# Substitutions in a nanobody against a DUF739 family protein

## The starting interface

The starting design is a nanobody (VHH) modelled against a DUF739 family protein from Clostridia, possibly a single domain of it. Every structure and binding outcome here is computed, and none comes from experiment.

Target: MDYIFDYSKLKGRTKEQGWTQEAIAERIGISSSAYSTKINNIYEFTQNEIIAIIDCLDIPINEIPAYFFTEKVQKTKQKERTMMNERN

Starting design: QVQLQESGGGLVQAGGSLRLSCAASGGISGILLMGWFRQAPGKEREFVAASIWNIPRTYYADSVRGRFTISRDNAKNTVYLEMNSLKPEDTAVYYCAALVISSSPKGRKGLYWFWGQGTQVTVSS

Predicted complex (target, then binder):
Amino acid sequence: MDYIFDYSKLKGRTKEQGWTQEAIAERIGISSSAYSTKINNIYEFTQNEIIAIIDCLDIPINEIPAYFFTEKVQKTKQKERTMMNERN
Amino acid sequence: QVQLQESGGGLVQAGGSLRLSCAASGGISGILLMGWFRQAPGKEREFVAASIWNIPRTYYADSVRGRFTISRDNAKNTVYLEMNSLKPEDTAVYYCAALVISSSPKGRKGLYWFWGQGTQVTVSS
Repeated sequence: MDYIFDYSKLKGRTKEQGWTQEAIAERIGISSSAYSTKINNIYEFTQNEIIAIIDCLDIPINEIPAYFFTEKVQKTKQKERTMMNERN
Repeated sequence: QVQLQESGGGLVQAGGSLRLSCAASGGISGILLMGWFRQAPGKEREFVAASIWNIPRTYYADSVRGRFTISRDNAKNTVYLEMNSLKPEDTAVYYCAALVISSSPKGRKGLYWFWGQGTQVTVSS
């Protein structure tokens, strides 16, 4: 069912532009705890939340997928990636 | 699944204007943005302009900024591209595109581009 997304790029841009997580949550209209559940893959961001984040962080169009839909490497996929690097 | 229908292409003299339209229908929930790409013969498809869904944020490629204007009619789920000061270099097939939050049949959530059939714009010198 659920894919786990890597939000490192989102966290980085948030900090780079001077936002706390509390401040960005308030700007997009949700509680800090709700934001935390989404950034930690407990719940998914809604369409409107993604739009609000794109707007407030001025995310370039070509980078939008990377901020929200970068798949986090799972244990099995990490194992395969490590084996590929060792073969290189 | 979203379906996109372009219209408004044609032949125009350099310096002229055209207005493209693209209507979205079907699975329009999950659209993040709608916009336009173009592809000239022998070249890769390139971004032209986009409008973010439901907010007044737009993006333009540098080659068209100041000459092209994207707009949206929310009631009709339609985006427009007003092209002014057209140059022969603008000659291409213009594709309407939508970036949509969707799930694959295997449940993988992601962002997917959906494309119209394309409309030819030809700018003669």

Numbering runs sequentially along each chain rather than following an antibody scheme. CDR1 and CDR2 lie against the target's helical Ile50, Ile51 and Ile61, while binder Arg57 pairs with target Asp55 and Asp58. CDR3 covers target Ile64, Pro65 and Phe69 and reaches Tyr3. Substitutions are always in the binder.

## The margins of CDR2 and CDR3

The first design combines Trp53→Tyr in CDR2, where tryptophan grazes target Gln47 and Ile51, with Ser103→Val in CDR3, where serine has no stable contact. Under these substitutions, predicted binding is better, and both are kept. Tyr53 only brushes target Ile51 and Val103 makes no lasting contact, so the benefit may be indirect: binder Asn54 now hydrogen-bonds to target Asn48, and binder Leu111 reaches target Phe68.

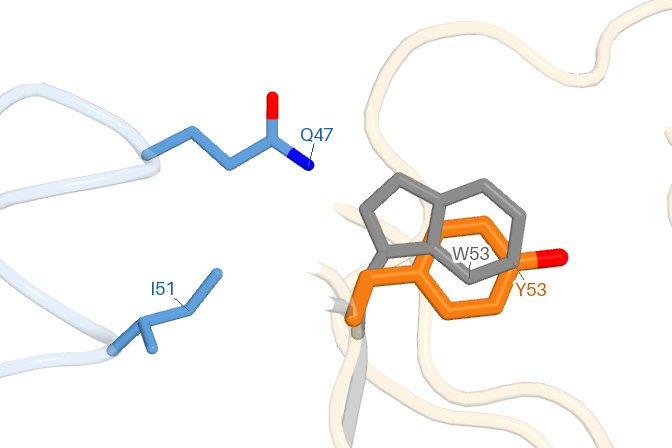
Trp53→Tyr beside target Gln47 and Ile51, with the old side chain gray, the new one orange and target residues blue. Throughout, dashed lines are the polar contacts of just the one model drawn; a bond that most other predictions lack is treated as absent in the text.

Gly107→Tyr and Lys109→Arg alter CDR3, where the glycine skims target Tyr3 and the lysine lies on target Phe69 and forms a salt bridge with Glu44. With the best design so far as the baseline, the pair lowers predicted affinity. Arg109 keeps the salt bridge but leaves Phe69, Tyr107 finds no steady partner, and the contacts with target Asn48 and Phe68 disappear.

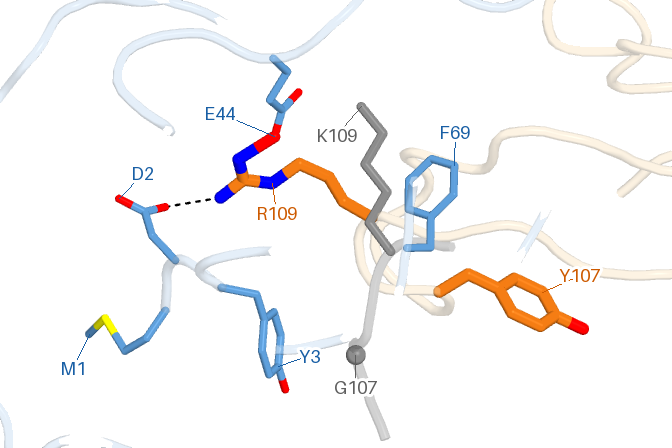
Lys109→Arg and Gly107→Tyr near target Tyr3, Glu44 and Phe69.

Ile55→Tyr replaces a CDR2 residue resting on target Ile51 and Asp55, and Gly107→Met again changes the glycine near target Tyr3. Grafting these onto the best design so far loosens its modelled grip. Tyr55 additionally reaches target Ala52, but the binder shifts and Met107 stays unengaged. A larger contact patch evidently need not mean a better fit.

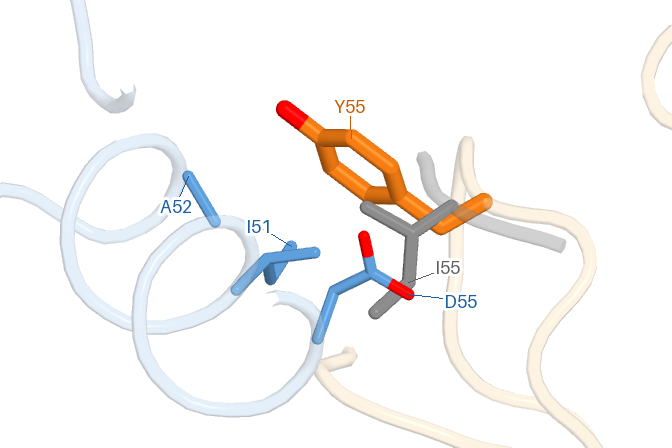
Ile55→Tyr with target Ile51, Ala52 and Asp55, the old binder laid onto the new pose.

## Contacts from target Tyr3 to Asp58

Leu32→Tyr changes a CDR1 residue seated on target Gln47, Ile50 and Ile51, while Arg57→Asn changes the CDR2 partner of target Asp55 and Asp58. In the predictions, the pair appears to compromise binding severely, and no reliable pose emerges. Tyrosine may crowd the helix, and the short, neutral asparagine cannot form salt bridges; either could be responsible.

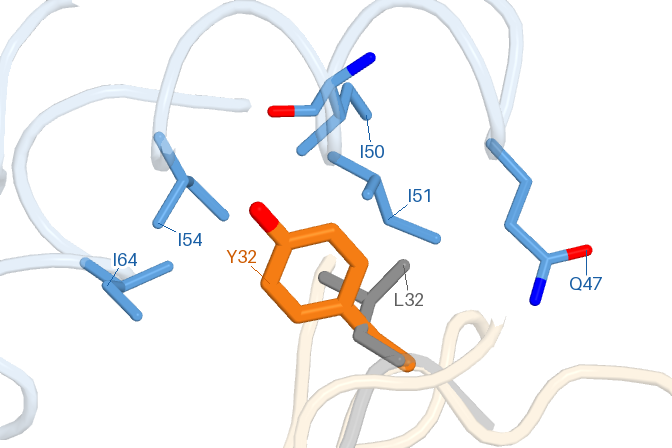
Leu32→Tyr near target Gln47, Ile50 and Ile51, the variant laid onto the earlier pose.

Gly107→Leu and Lys109→Tyr revisit the glycine beside target Tyr3 and the lysine on target Glu44 and Phe69. Under this pair, computed binding is worse. Tyr109 packs against target Phe5, Glu44 and Phe69 and hydrogen-bonds to the Phe45 backbone, but the salt bridge is gone. Leu107 has no stable partner, the pose moves, and binder Leu99 leaves target Ile64.

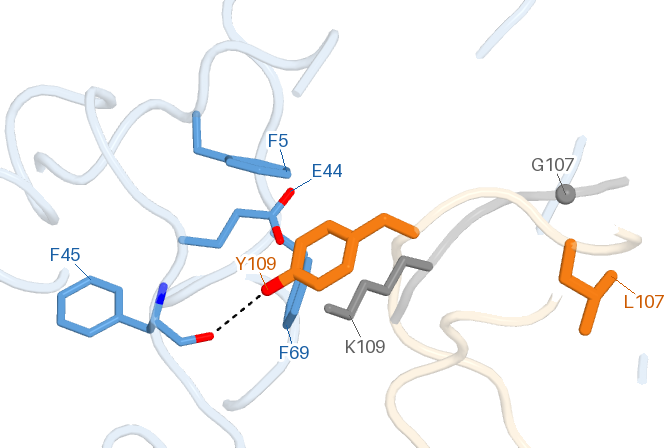
Lys109→Tyr and Gly107→Leu with target Phe5, Glu44, Phe45 and Phe69.

Gly30→Ser in CDR1 and Gly107→Ser in CDR3 replace glycines that lightly touch target Gln47 and Tyr3, respectively. Relative to the best design so far, they lower predicted affinity, despite new backbone hydrogen bonds from binder Ser107 to target Tyr3 and from binder Ser29 to target Gln47. Tyrosine, methionine, leucine and serine at 107 all accompany losses, suggesting that the loop needs glycine's backbone freedom, although none is tested alone.

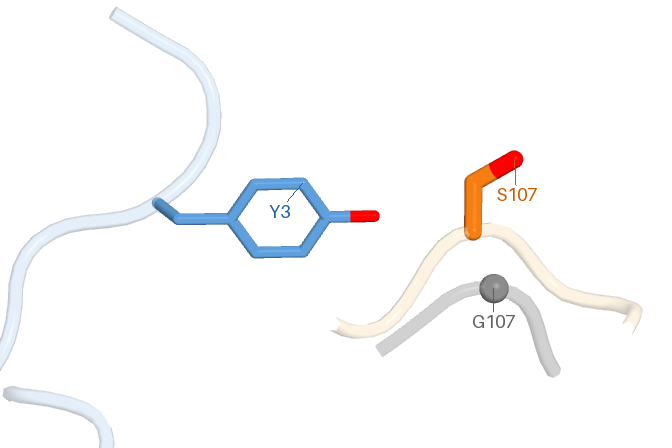
Gly107→Ser beside target Tyr3.

Ile101→Leu changes a CDR3 residue on target Gln47 and Phe69, and Lys109→Pro replaces the lysine paired with target Glu44. Adding them greatly improves the modelled grip, and both are carried forward. Leu101 also reaches target Ile50, Pro109 packs on target Tyr3 and Phe5, and binder Arg108 hydrogen-bonds to the target Phe69 backbone. Leucine's more distant branch point probably suits this site, while proline may stiffen the loop against the aromatic rings. The Glu44 salt bridge and the Asn48 and Phe68 contacts are lost, so they seem dispensable.

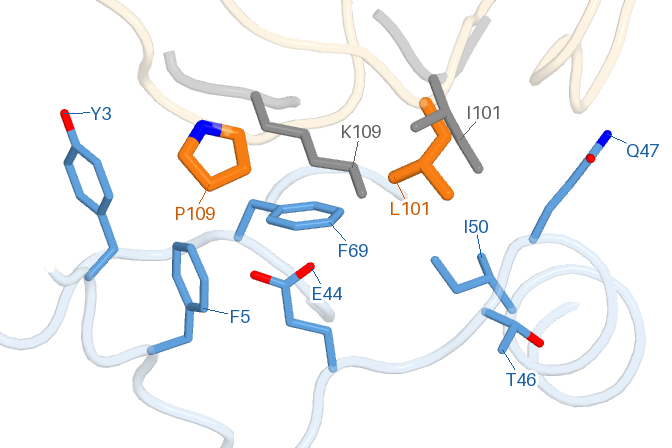
Ile101→Leu and Lys109→Pro among target Tyr3, Phe5, Glu44, Gln47, Ile50 and Phe69.

## Around the target's isoleucines

Ile28→Thr alters a CDR1 residue with no persistent contact, and Ile52→Val shortens a CDR2 residue on target Ile51. Together they appear to compromise predicted binding sharply. Val52 still meets Ile51, but binder Leu32 leaves target Ile50, binder Ile55 leaves target Ile51, and the backbone hydrogen bond to target Gln47 passes from binder Ile31 to Gly30. This pattern suggests that CDR1 has slipped.

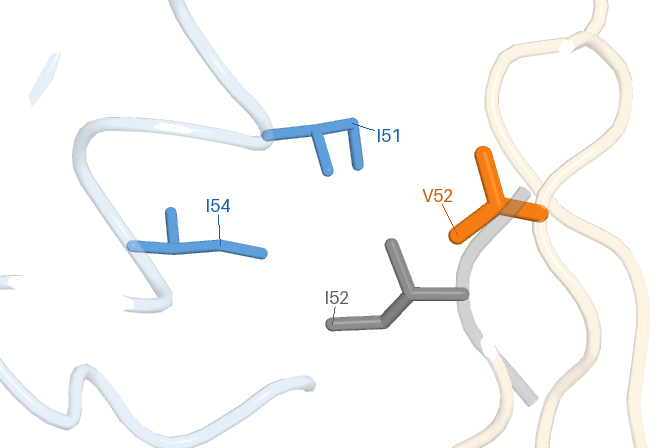
Ile52→Val beside target Ile51 and Ile54.

Leu99→Phe and Leu111→Asp replace CDR3 leucines that both touch target Ile64, with Leu111 also covering Pro65 and Phe69. Under these substitutions, predicted binding is far worse, with no dependable pose. Burying a carboxylate against this nonpolar surface is probably costly, and phenylalanine may be too bulky.

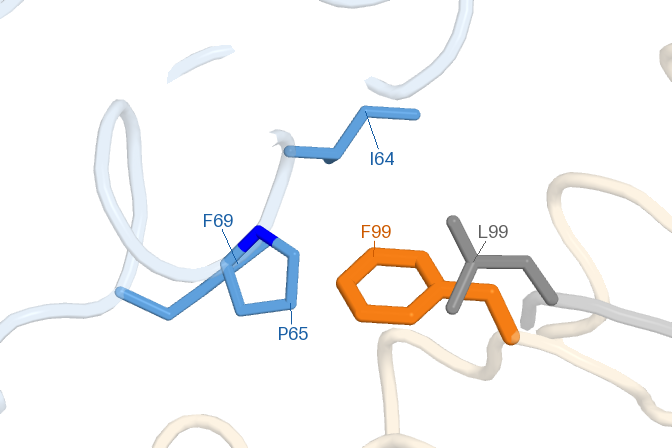
Leu99→Phe near target Ile64, Pro65 and Phe69.

Leu33→Thr in CDR1 and Leu99→His in CDR3 change the residues on target Ile61 and Ile64, respectively. Against the best design so far, they lower computed affinity steeply, and the binder cannot be placed with confidence. Both put polar groups where leucine meets isoleucine, which likely weakens hydrophobic packing.

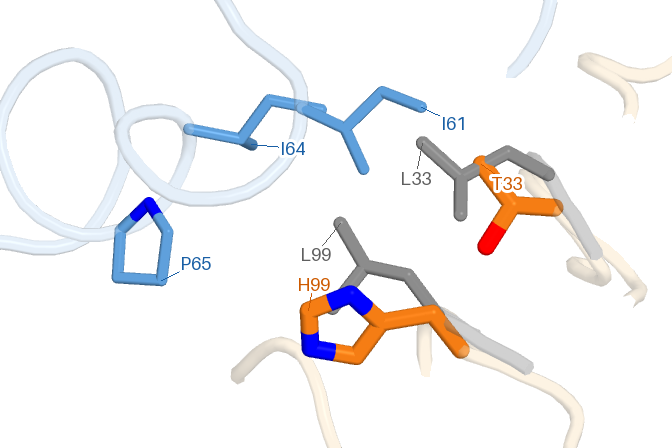
Leu33→Thr and Leu99→His near target Ile61, Ile64 and Pro65.

Ile52→Val, at the contact with target Ile51, now accompanies Asn54→Gly, whose asparagine only grazes target Asn48. Grafting this CDR2 pair onto the best design so far improves its predicted grip, and both are retained. Val52 touches target Ile51 and Ile54, binder Tyr59 gains target Pro60, and Gly54 has no steady contact. Glycine may let the loop settle closer. The earlier loss with Val52 may therefore reflect Thr28, or valine may depend on Gly54.

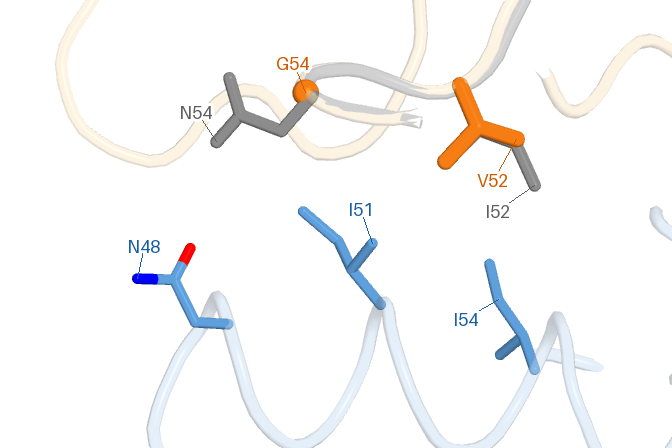
Ile52→Val and Asn54→Gly with target Asn48, Ile51 and Ile54.

## Binder position 101 and the wider interface

Leu101→Ile restores the original residue where leucine spans target Gln47, Ile50 and Phe69, and Pro109→Tyr replaces the proline on target Tyr3 and Phe5. In the models, binding appears heavily compromised. Ile101 keeps only Gln47, while Tyr109 touches target Tyr3, Glu44 and Phe69 but misses Phe5. The result supports the leucine and proline pairing without separating their contributions.

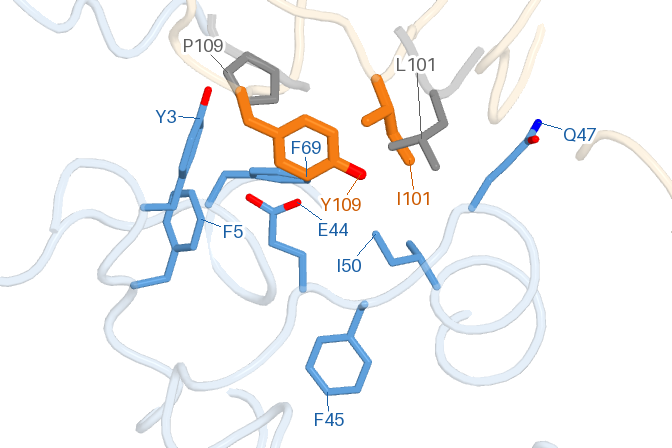
Pro109→Tyr and Leu101→Ile among target Tyr3, Phe5, Glu44, Gln47, Ile50 and Phe69.

Arg57→His changes the partner of target Asp55 and Asp58, and Leu101→Trp enlarges the residue on target Gln47, Ile50 and Phe69. With these, binding is predicted to be much worse. His57 hydrogen-bonds to Asp55 but forms no salt bridge, consistent with a need for arginine's reach and charge. Trp101 retains only Ile50, and its bulk may explain why CDR1 loses contacts with Gln47 and Ile50.

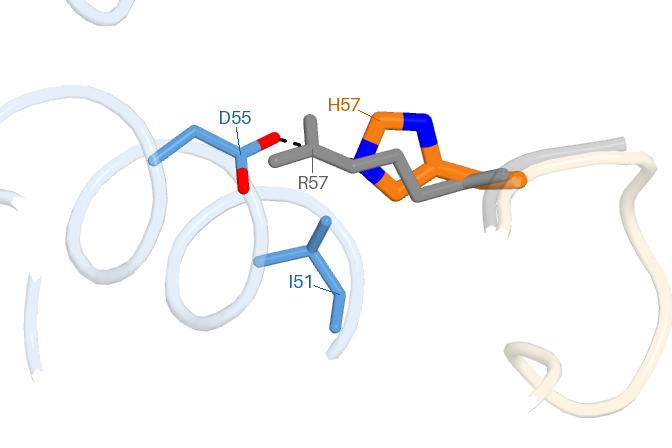
Arg57→His with target Ile51 and Asp55, the old binder laid onto the new pose.

Leu33→Ile in CDR1 and Trp113→His in CDR3 alter residues that both rest on target Ile61. Compared with the best design so far, they lower expected affinity substantially. Ile33 holds its contact, but His113 does not, and binder Leu99 and Val52 leave target Ile64 and Ile54, respectively. The large indole plausibly supports the surrounding packing, although isoleucine's shape could also contribute.

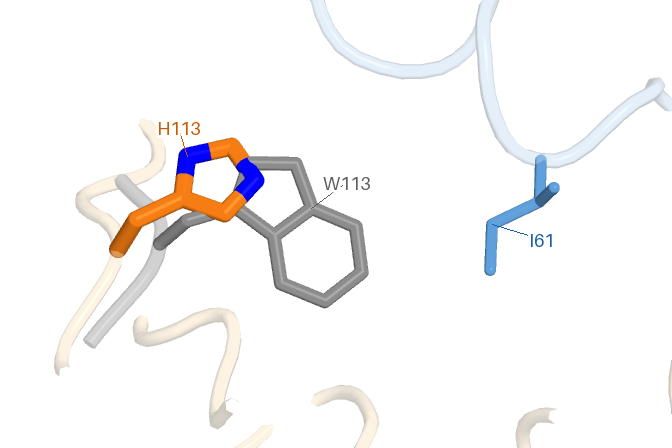
Trp113→His beside target Ile61.

Val52→Ser changes the residue on target Ile51 and Ile54, and Leu101→Val shortens the one on target Gln47, Ile50 and Phe69. Introducing them greatly loosens the modelled grip. Ser52 keeps only Ile51, and Val101 scarcely reaches Gln47 and Phe69. The binder shifts, breaking the salt bridge from its Arg57 to target Asp58, probably because the smaller side chains underfill their sites.

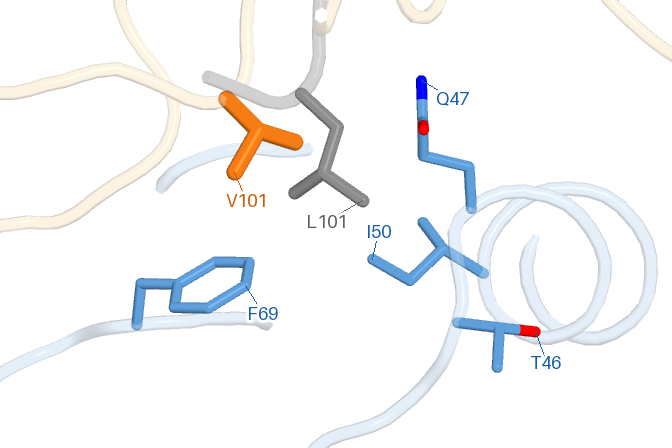
Leu101→Val with target Thr46, Gln47, Ile50 and Phe69.

Tyr59→Phe alters a CDR2 residue that hydrogen-bonds to the target Ile59 backbone and packs on Pro60 and Ile61. Its companion, Leu101→Gly, removes the side chain on target Gln47, Ile50 and Phe69. By prediction, the pair appears to compromise binding severely, leaving no credible pose. Phenylalanine lacks the bonding hydroxyl, but every replacement of Leu101 accompanies a large loss, so the hydroxyl's importance remains uncertain.

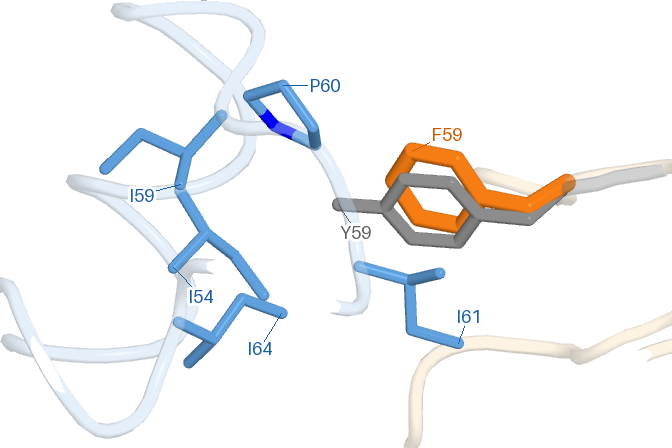
Tyr59→Phe near target Ile59, Pro60 and Ile61, the variant laid onto the earlier pose.

## The resulting interface

The best design overall carries Ile52→Val, Trp53→Tyr, Asn54→Gly, Ile101→Leu, Ser103→Val and Lys109→Pro. Its interface is modelled with confidence, and it is predicted to bind far better than the starting design.

Final design: QVQLQESGGGLVQAGGSLRLSCAASGGISGILLMGWFRQAPGKEREFVAASVYGIPRTYYADSVRGRFTISRDNAKNTVYLEMNSLKPEDTAVYYCAALVLSVSPKGRPGLYWFWGQGTQVTVSS

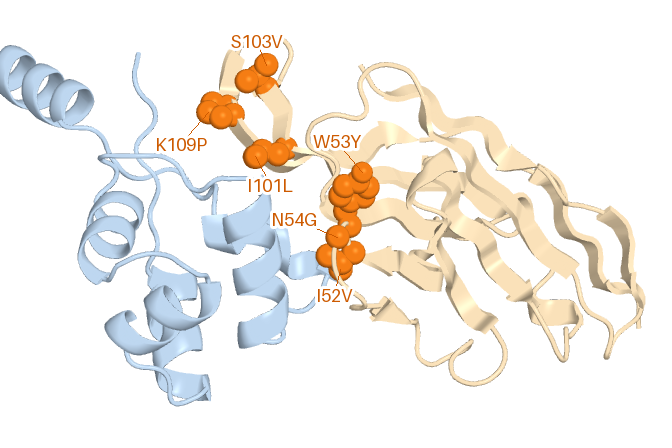
The final complex, with the target pale blue, the binder pale orange and side chains that differ from the start as orange spheres.

The predictions favor closely fitted nonpolar side chains over this target's hydrophobic surface, though paired substitutions make individual preferences inferences. Binder Leu101 spans target Gln47, Ile50 and Phe69, with binder Leu32 also on Ile50. Binder Val52 and Ile55 cover target Ile51, binder Leu33, Phe47 and Trp113 surround target Ile61, and binder Leu99 and Leu111 meet target Ile64. Proline at binder position 109 suits target Tyr3 and Phe5.

Around this core, the models favor binder Arg57 against target Asp55 and Asp58, and retain binder Arg108 against target Glu71 and binder Tyr59 against the target Ile59 backbone. Glycine appears useful at binder positions 54 and 107. The predictions argue against polar or charged groups in the core, against enlarging or shortening the leucine at 101, and against added peripheral contacts that disturb the central packing.